Fitting a nanobody to a DUF6171 family protein

The site on this DUF6171 family protein from Bacillaceae is mostly helical, with valine, alanine and leucine side chains set among serines, glutamates and a histidine. The chemical problem is to cover an uneven, largely nonpolar surface without burying polar groups that have no partner. Every structure here is a model, and every statement about binding is a prediction drawn from the modeled interface, not a measurement.

Target sequence: MTCRTCQQKKSFTVEEAAALVADQLALEPVLAEEETVSARLAICSACPSLTADHTCAHCGCFVVFRASLPDKRCPYPDGDRWQRL

Starting nanobody, 125 residues: QVQLQESGGGLVQAGGSLRLSCAASGRTFLLYGSGWFRQAPGKEREFVATIETSDGGTYYTDSVKGRFTISRDNAKNTVYLQMNSLKPDDTAVYYCAANIFAGYRMDSEKDVAYWGQGTQVTVSS

Structure prediction before any mutation:
Amino acid sequence: MTCRTCQQKKSFTVEEAAALVADQLALEPVLAEEETVSARLAICSACPSLTADHTCAHCGCFVVFRASLPDKRCPYPDGDRWQRL
Amino acid sequence: QVQLQESGGGLVQAGGSLRLSCAASGRTFLLYGSGWFRQAPGKEREFVATIETSDGGTYYTDSVKGRFTISRDNAKNTVYLQMNSLKPDDTAVYYCAANIFAGYRMDSEKDVAYWGQGTQVTVSS
Repeated sequence: MTCRTCQQKKSFTVEEAAALVADQLALEPVLAEEETVSARLAICSACPSLTADHTCAHCGCFVVFRASLPDKRCPYPDGDRWQRL
Repeated sequence: QVQLQESGGGLVQAGGSLRLSCAASGRTFLLYGSGWFRQAPGKEREFVATIETSDGGTYYTDSVKGRFTISRDNAKNTVYLQMNSLKPDDTAVYYCAANIFAGYRMDSEKDVAYWGQGTQVTVSS
């Protein structure tokens, strides 16, 4: 829910996307460990649902943001693609 | 999330050499690419060199090929630009640049997520 409402523009420059991700993460009290985030991002970087805006098509979140949240799952309809981690 | 700090700029005579350094800090595990851009007075900022984190691939703008070498020290989270055979046309502010998003090579200003503050390189004739 929260990540979808933060997007005020239809597309963002790379610099704007990085700034928005940083702002979103600053509000989070706990972030996933570096190894977890890196593994999740390797999966997302190869995912067909990754948009040109660096978001997941299924939740609308920047993948860098969602992958950094310890209690979140991958929202892929056919099953959580992070589960093999 | 990522901070970049350049060093190593200065004044050098034509034909000379300099090595620029860019130390990265913060969530550096996110970086897909790091590199250098430069801006000469009255000109737009232009791509110089980039190095890919995944495979170490290097890419250069044509005017610096054979003279400049980009490299990375993973233990120090530091990227270097070795600049040899310097010419007056290389005079510019050199900016460290980094990207945290997959799917493209960082060879244009629009591809850059984080910039350093810049370091002046001046090549006298």

Numbering runs sequentially along each chain, without an antibody scheme. At the start, CDR1 places Phe29 on target Glu34 and Val37 and Leu30 on target Val64, while Arg27 hydrogen-bonds to target Ser68. In CDR3, Phe101 lies against target Val14, Ala17, Ala18, His54 and Val64, with Ala102 and Tyr104 making contacts nearby. Each candidate carries replacements in the nanobody and is compared with the template, the best design so far.

The first candidate pairs Ala102Pro with Tyr104Arg in CDR3, and computed binding goes down. Proline keeps alanine's contact with target Ser45, but arginine only grazes target His54, whereas tyrosine rests on both His54 and Val14. Losing the ring is a plausible cause, though the pair does not isolate it.

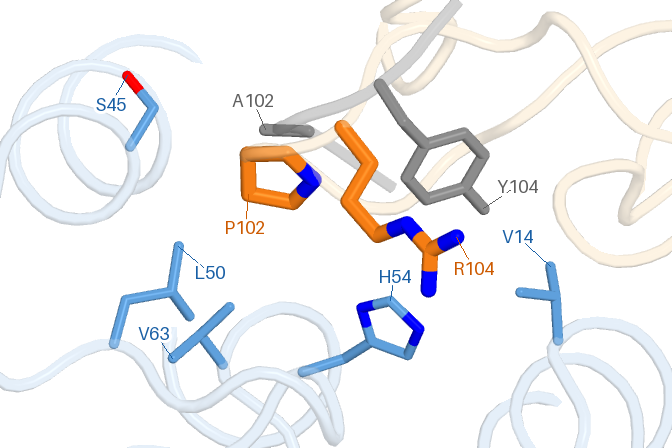
Ala102Pro and Tyr104Arg near target Val14, Ser45 and His54, with old side chains gray, new ones orange and target residues blue. These views use one predicted model apiece and draw its polar contacts as dashes; only those that persist from model to model count as bonds in the text.

With Arg27Ala alone in CDR1, predicted affinity falls sharply. A methyl group can neither reproduce arginine's hydrogen bond to target Ser68 nor match its reach. The model finds no reliable placement for this nanobody, which suggests that the long side chain helps position it.

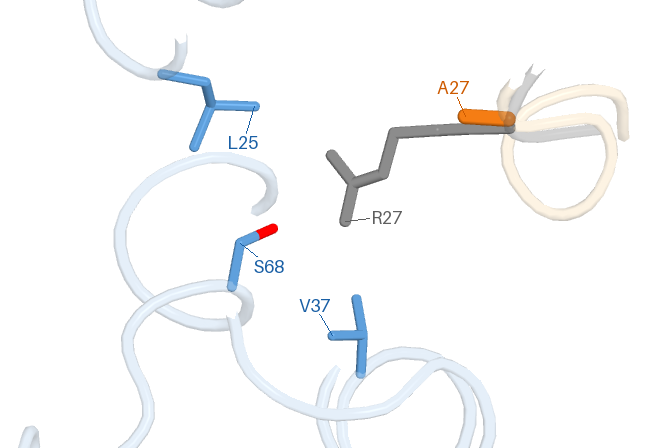
Arg27Ala laid onto the template's pose, with target Leu25, Val37 and Ser68.

Tyr32Gln in CDR1 comes with Ala102Pro, and computed binding goes up. Position 32 stays marginal, brushing target Leu41 but no longer Ser45, while the proline ring adds target Val63 to its Ser45 contact. Binder Phe101 gains target Val21, and Arg27 trades its Ser68 bond for contact with target Leu25. A stiffer loop with broader nonpolar contact may explain the gain, but neither replacement can take sole credit. Both enter the template.

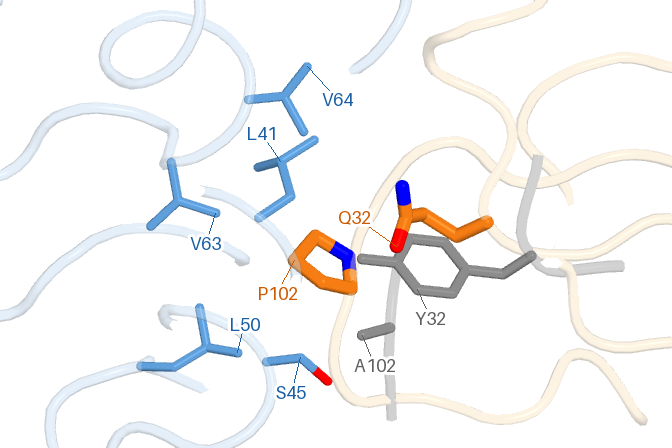
Ala102Pro and Tyr32Gln beside target Leu41, Ser45 and Val63.

Combining Ile100Phe and Pro102Gln in CDR3 makes the nanobody far less likely to bind, by the model. In the template, Ile100 lies on target Ala18 and Pro102 on Ser45 and Val63. The candidate has no dependable pose, so crowding by phenylalanine and loss of proline's rigidity are only possibilities.

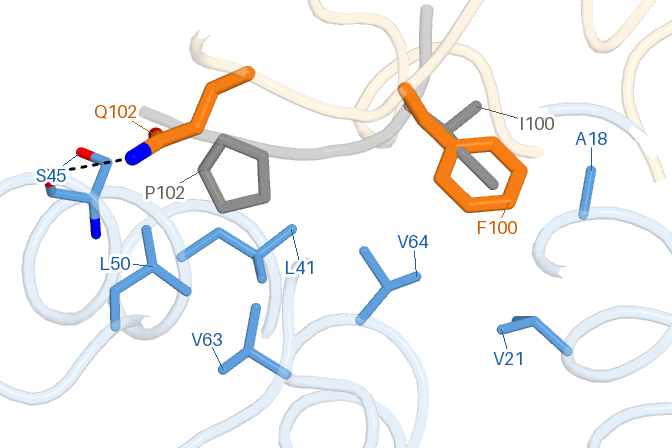
Pro102Gln and Ile100Phe among target Ala18, Val21, Ser45 and Val63.

For Phe29Trp with Phe101Ile, predicted affinity drops steeply. The ring on target Glu34 and Val37 grows, while the broad ring spanning target Val14 through Val21, His54 and Val64 becomes a shorter, branched chain. Isoleucine probably covers less of that surface, but the docking is too uncertain to show it.

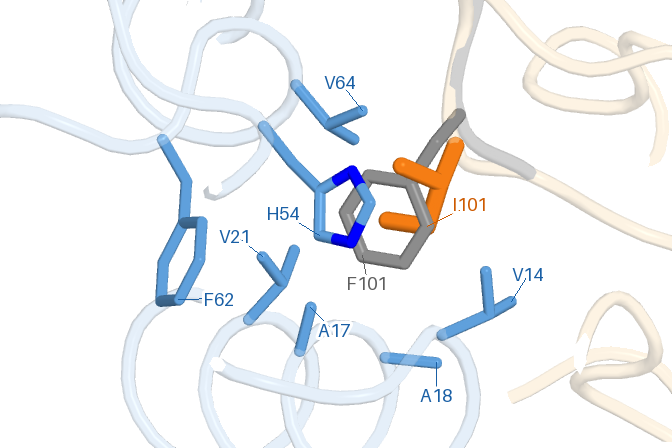
Phe101Ile among target Val14, Ala17, Ala18, Val21, His54 and Val64.

Val112Tyr and Ala113Met, late in CDR3, score far below the template in predicted binding. Both original residues only skim target Val14 and Glu15, and Ala113 also skims Ala18. No convincing complex emerges. There may be little room for larger groups beside this helix, or the loop's own shape may suffer.

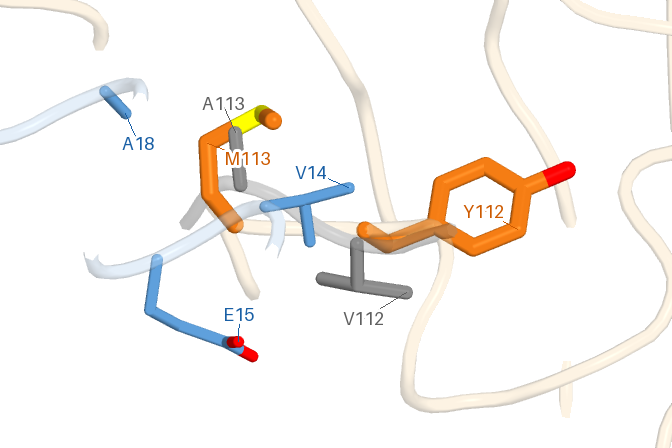
Ala113Met and Val112Tyr beside target Val14, Glu15 and Ala18.

Predicted affinity rises when CDR3 takes Asp107Ile and Tyr114Met. Position 107 has no lasting target contact in either form, and methionine only brushes the target Ala18 that tyrosine leans on. The contacts do not explain the gain, though removing a charge could affect the loop indirectly. Both replacements are carried forward.

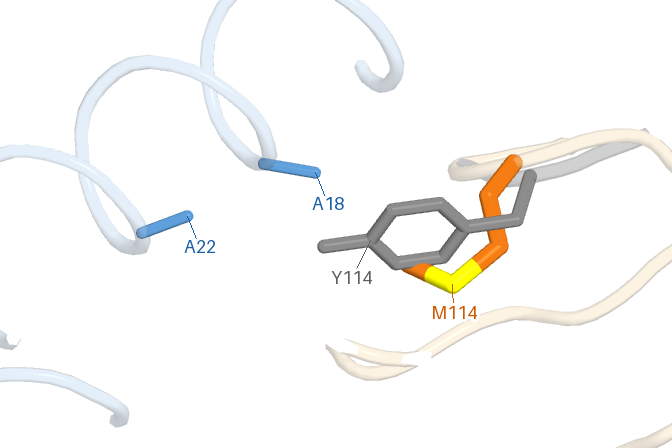
Tyr114Met next to target Ala18 and Ala22.

The next candidate carries Ile100Tyr and Pro102Ile, and computed binding goes down a long way. It cannot be placed with confidence, so the fate of the contacts with target Ala18, Ser45 and Val63 is unknown. As with the earlier pair here, an aromatic at 100 coincides with losing proline, and their effects cannot be separated.

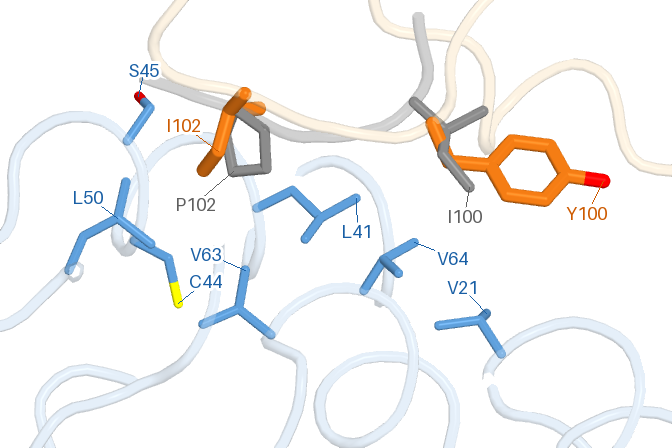
Pro102Ile and Ile100Tyr near target Val21, Leu41, Ser45 and Val63.

Arg27Thr together with Phe101Arg leaves the nanobody much less likely to bind, by the model. Threonine may be too short to reach target Leu25, and arginine brings a charge to the mostly nonpolar patch that phenylalanine covers. Without a trustworthy pose, both explanations remain inferences.

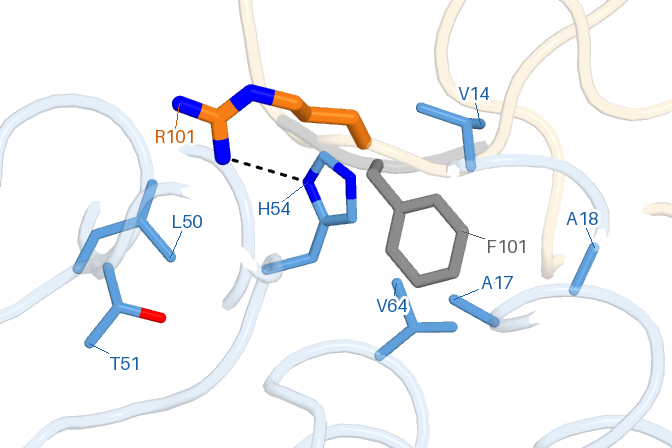
Phe101Arg among target Val14, Ala17, Ala18, His54 and Val64.

With Phe29Leu and Pro102Leu, predicted affinity falls far. Leu29 keeps target Glu34, adding a backbone hydrogen bond there and a contact with Glu35, but leaves Val37 to binder Leu30. Leu102 keeps target Ser45 and exchanges Val63 for Leu41, Cys44 and Leu50, while binder Arg27 loses target Leu25. The new contacts evidently do not compensate, perhaps because the two original rings seat the loops better.

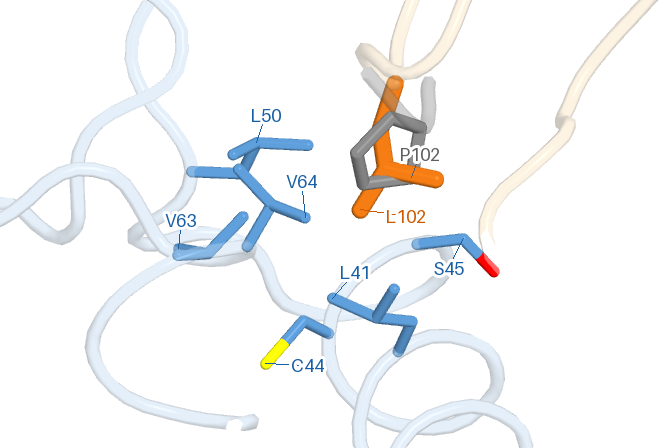
Pro102Leu among target Leu41, Cys44, Ser45, Leu50 and Val63.

The single CDR1 replacement Phe29Tyr scores above the template in predicted binding. Tyrosine preserves the ring's fit on target Glu34 and Val37 and gains a backbone-mediated hydrogen bond with target Ser38. An aromatic ring with a polar tip seems to suit this mixed stretch of helix, and Tyr29 joins the template.

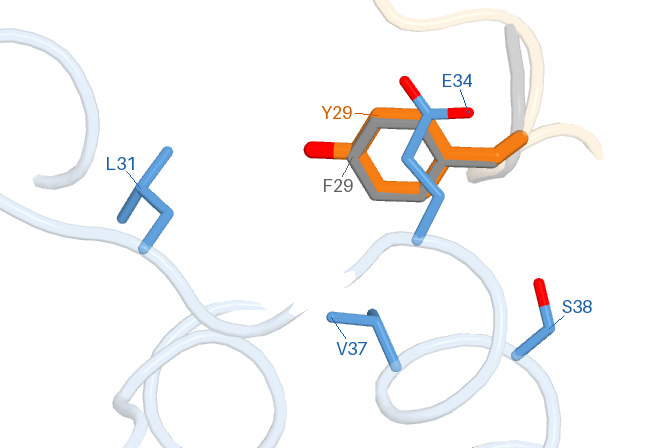
Phe29Tyr beside target Glu34, Val37 and Ser38.

Gly57Ser in CDR2 and Asn99Leu in CDR3 make computed binding go down. Position 57 stays clear of the target, position 99 loses its faint touch on target Val14, and the pose shifts. Binder Ile100 moves from target Ala18 to Val64, and Phe101 gives up target Val14 and Ala17 for Leu41 and Ser45. Residues with little contact of their own can apparently steer those that have more.

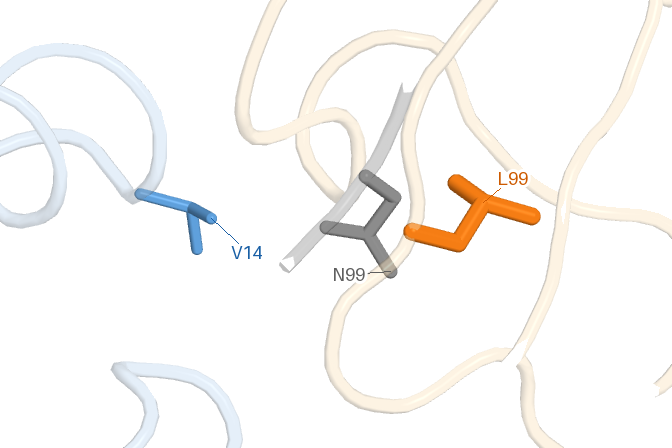
Asn99Leu near target Val14.

Arg105Ile with Met114Tyr, both in CDR3, leaves predicted affinity about level. Position 105 has no persistent target contact before or after. Tyrosine regains target Ala18, which methionine no longer touches consistently, but this brings no evident benefit and the template stays.

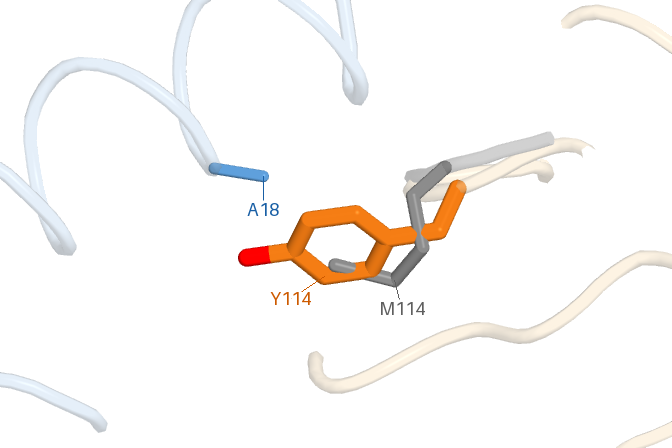
Met114Tyr next to target Ala18.

Arg105Ile on its own also scores about even with the template in predicted binding. Neither side chain engages the target, so charge here seems to matter little. By comparison with the previous candidate, restoring Tyr114 also appears nearly neutral.

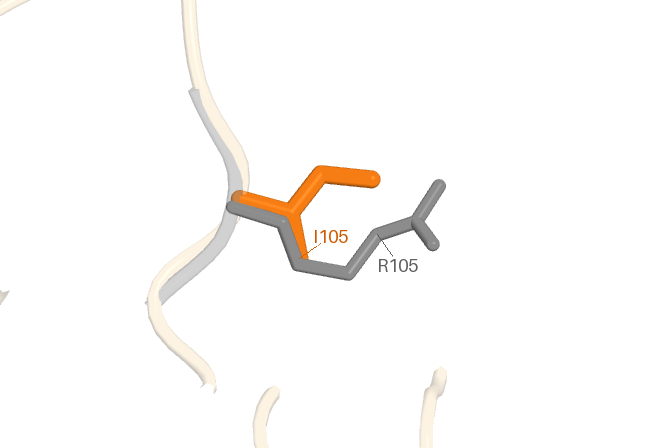
Arg105Ile, with no target residue close enough to be drawn.

When Glu52Asp in CDR2 accompanies Met114Tyr, computed binding holds roughly steady. Neither acid settles against the target, and tyrosine again lies on target Ala18 to no clear effect. This hints that the earlier gain owes more to Ile107 than to Met114, although Asp107Ile is never tested alone. The template is unchanged.

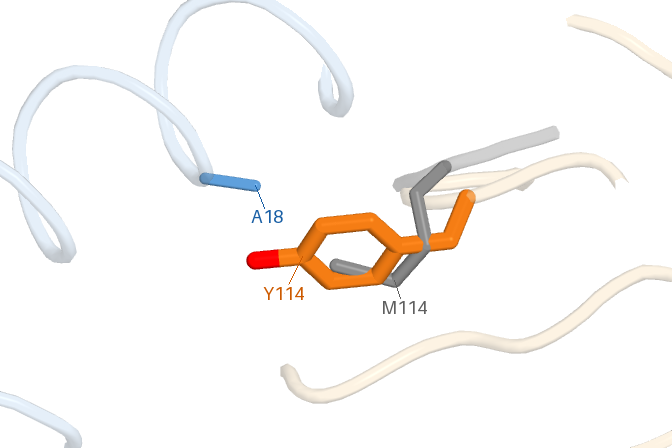
Met114Tyr and target Ala18.

Leu30Ile in CDR1 plus Phe101Leu in CDR3 sends predicted affinity sharply down. Ile30 keeps target Val64 and adds Leu41, but Leu101 holds only target Val14, Ala17 and His54, losing Ala18, Val21 and Val64. Binder Tyr104 picks up target Val14, while the template's backbone hydrogen bond between binder Gly103 and target Ser45 disappears. The lost coverage suggests that position 101 needs a ring's breadth as well as nonpolar character.

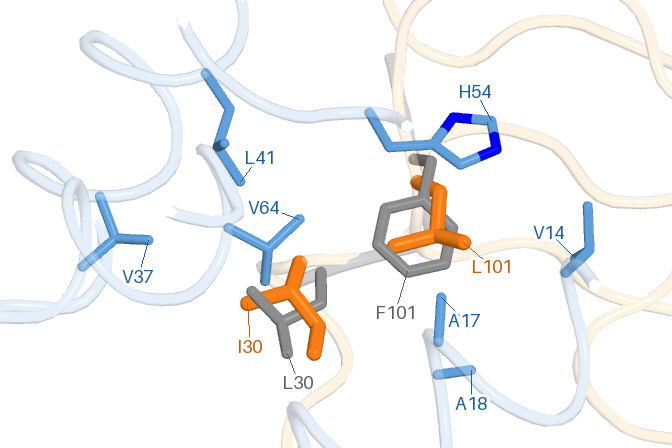
Phe101Leu and Leu30Ile among target Val14, Ala18, Leu41, His54 and Val64.

A candidate with Arg27Ile in CDR1 and Lys110Phe in CDR3 is less likely to bind, by the model. Isoleucine only grazes target Leu25, and binder Tyr29 loses its bond with target Ser38. Position 110 remains in faint contact with target Val14. As with alanine and threonine, the side chain at 27 may simply be too short.

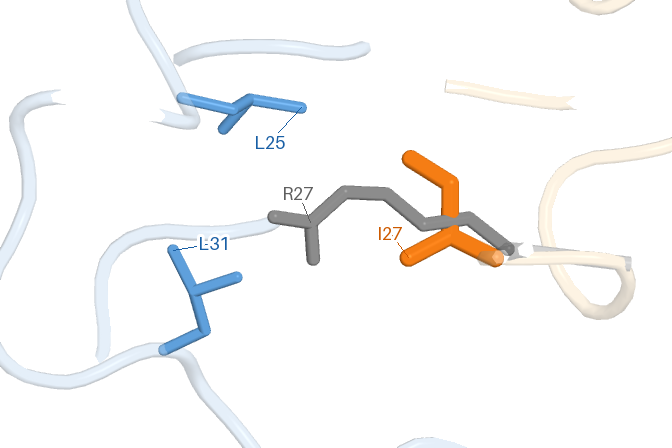
Arg27Ile near target Leu25 and Leu31.

Computed binding goes down with the CDR3 pair Ile100Ser and Tyr104Phe. Serine only skims target Ala18 and Val64, where isoleucine sits firmly on Ala18. Phe104 keeps target His54 and gains Val14, but binder Phe101 loses that same valine. The exchange probably adds little, while the small polar residue leaves the helix less covered.

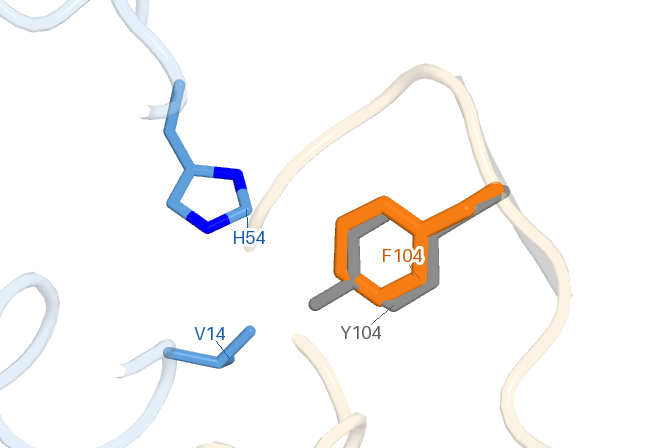
Tyr104Phe beside target Val14 and His54.

Tyr29Trp and Leu30Val in CDR1 score below the template in predicted binding. Tryptophan keeps target Glu34 and Val37 but loses the Ser38 hydrogen bond, and valine keeps target Val64 while adding Leu41. The bond from binder Gly103 to target Ser45 also goes, as it does in the Ile30 candidate. Branching close to the backbone at 30 may disturb the fit, though neither case isolates it.

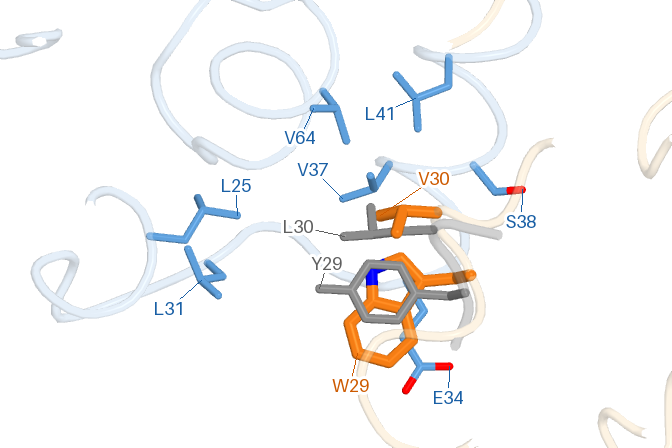
Tyr29Trp and Leu30Val near target Glu34, Val37, Ser38, Leu41 and Val64.

The best design overall is the Phe29Tyr candidate, which also carries Tyr32Gln, Ala102Pro, Asp107Ile and Tyr114Met. Its predicted binding is far above that of the starting nanobody, and its interface is modeled with confidence.

Final sequence: QVQLQESGGGLVQAGGSLRLSCAASGRTYLLQGSGWFRQAPGKEREFVATIETSDGGTYYTDSVKGRFTISRDNAKNTVYLQMNSLKPDDTAVYYCAANIFPGYRMISEKDVAMWGQGTQVTVSS

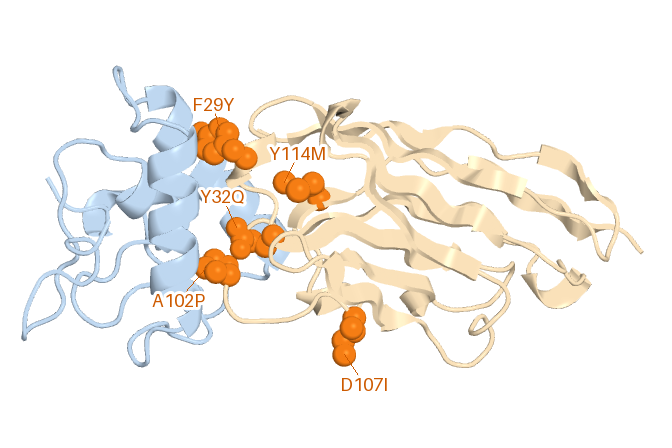
The whole final complex, with the target pale blue, the binder pale orange and side chains that differ from the start as orange spheres.

For this target, the predictions favor a CDR3 built around a broad nonpolar ring, with Phe101 covering target Val14, Ala17, Ala18, Val21, His54 and Val64. Around it they favor aliphatic Ile100 on target Ala18, compact Pro102 on target Ser45 and Val63, the backbone of Gly103 bonded to target Ser45, and aromatic Tyr104 on target His54. In CDR1 they favor the long Arg27 reaching target Leu25, Leu30 on target Val64, and Tyr29 on target Glu34 and Val37 with its bond to Ser38.

The predictions argue against shortening position 27 and, less securely because these replacements come in pairs, against removing the rings at 101, 102 or 104, placing aromatic or small polar residues at 100, using valine or isoleucine at 30, and adding bulk at 112 and 113. Positions 52, 105 and 114 appear to tolerate the replacements tried. Extra contacts offer little predicted benefit when they displace Phe101 or cost the hydrogen bonds with target Ser38 and Ser45.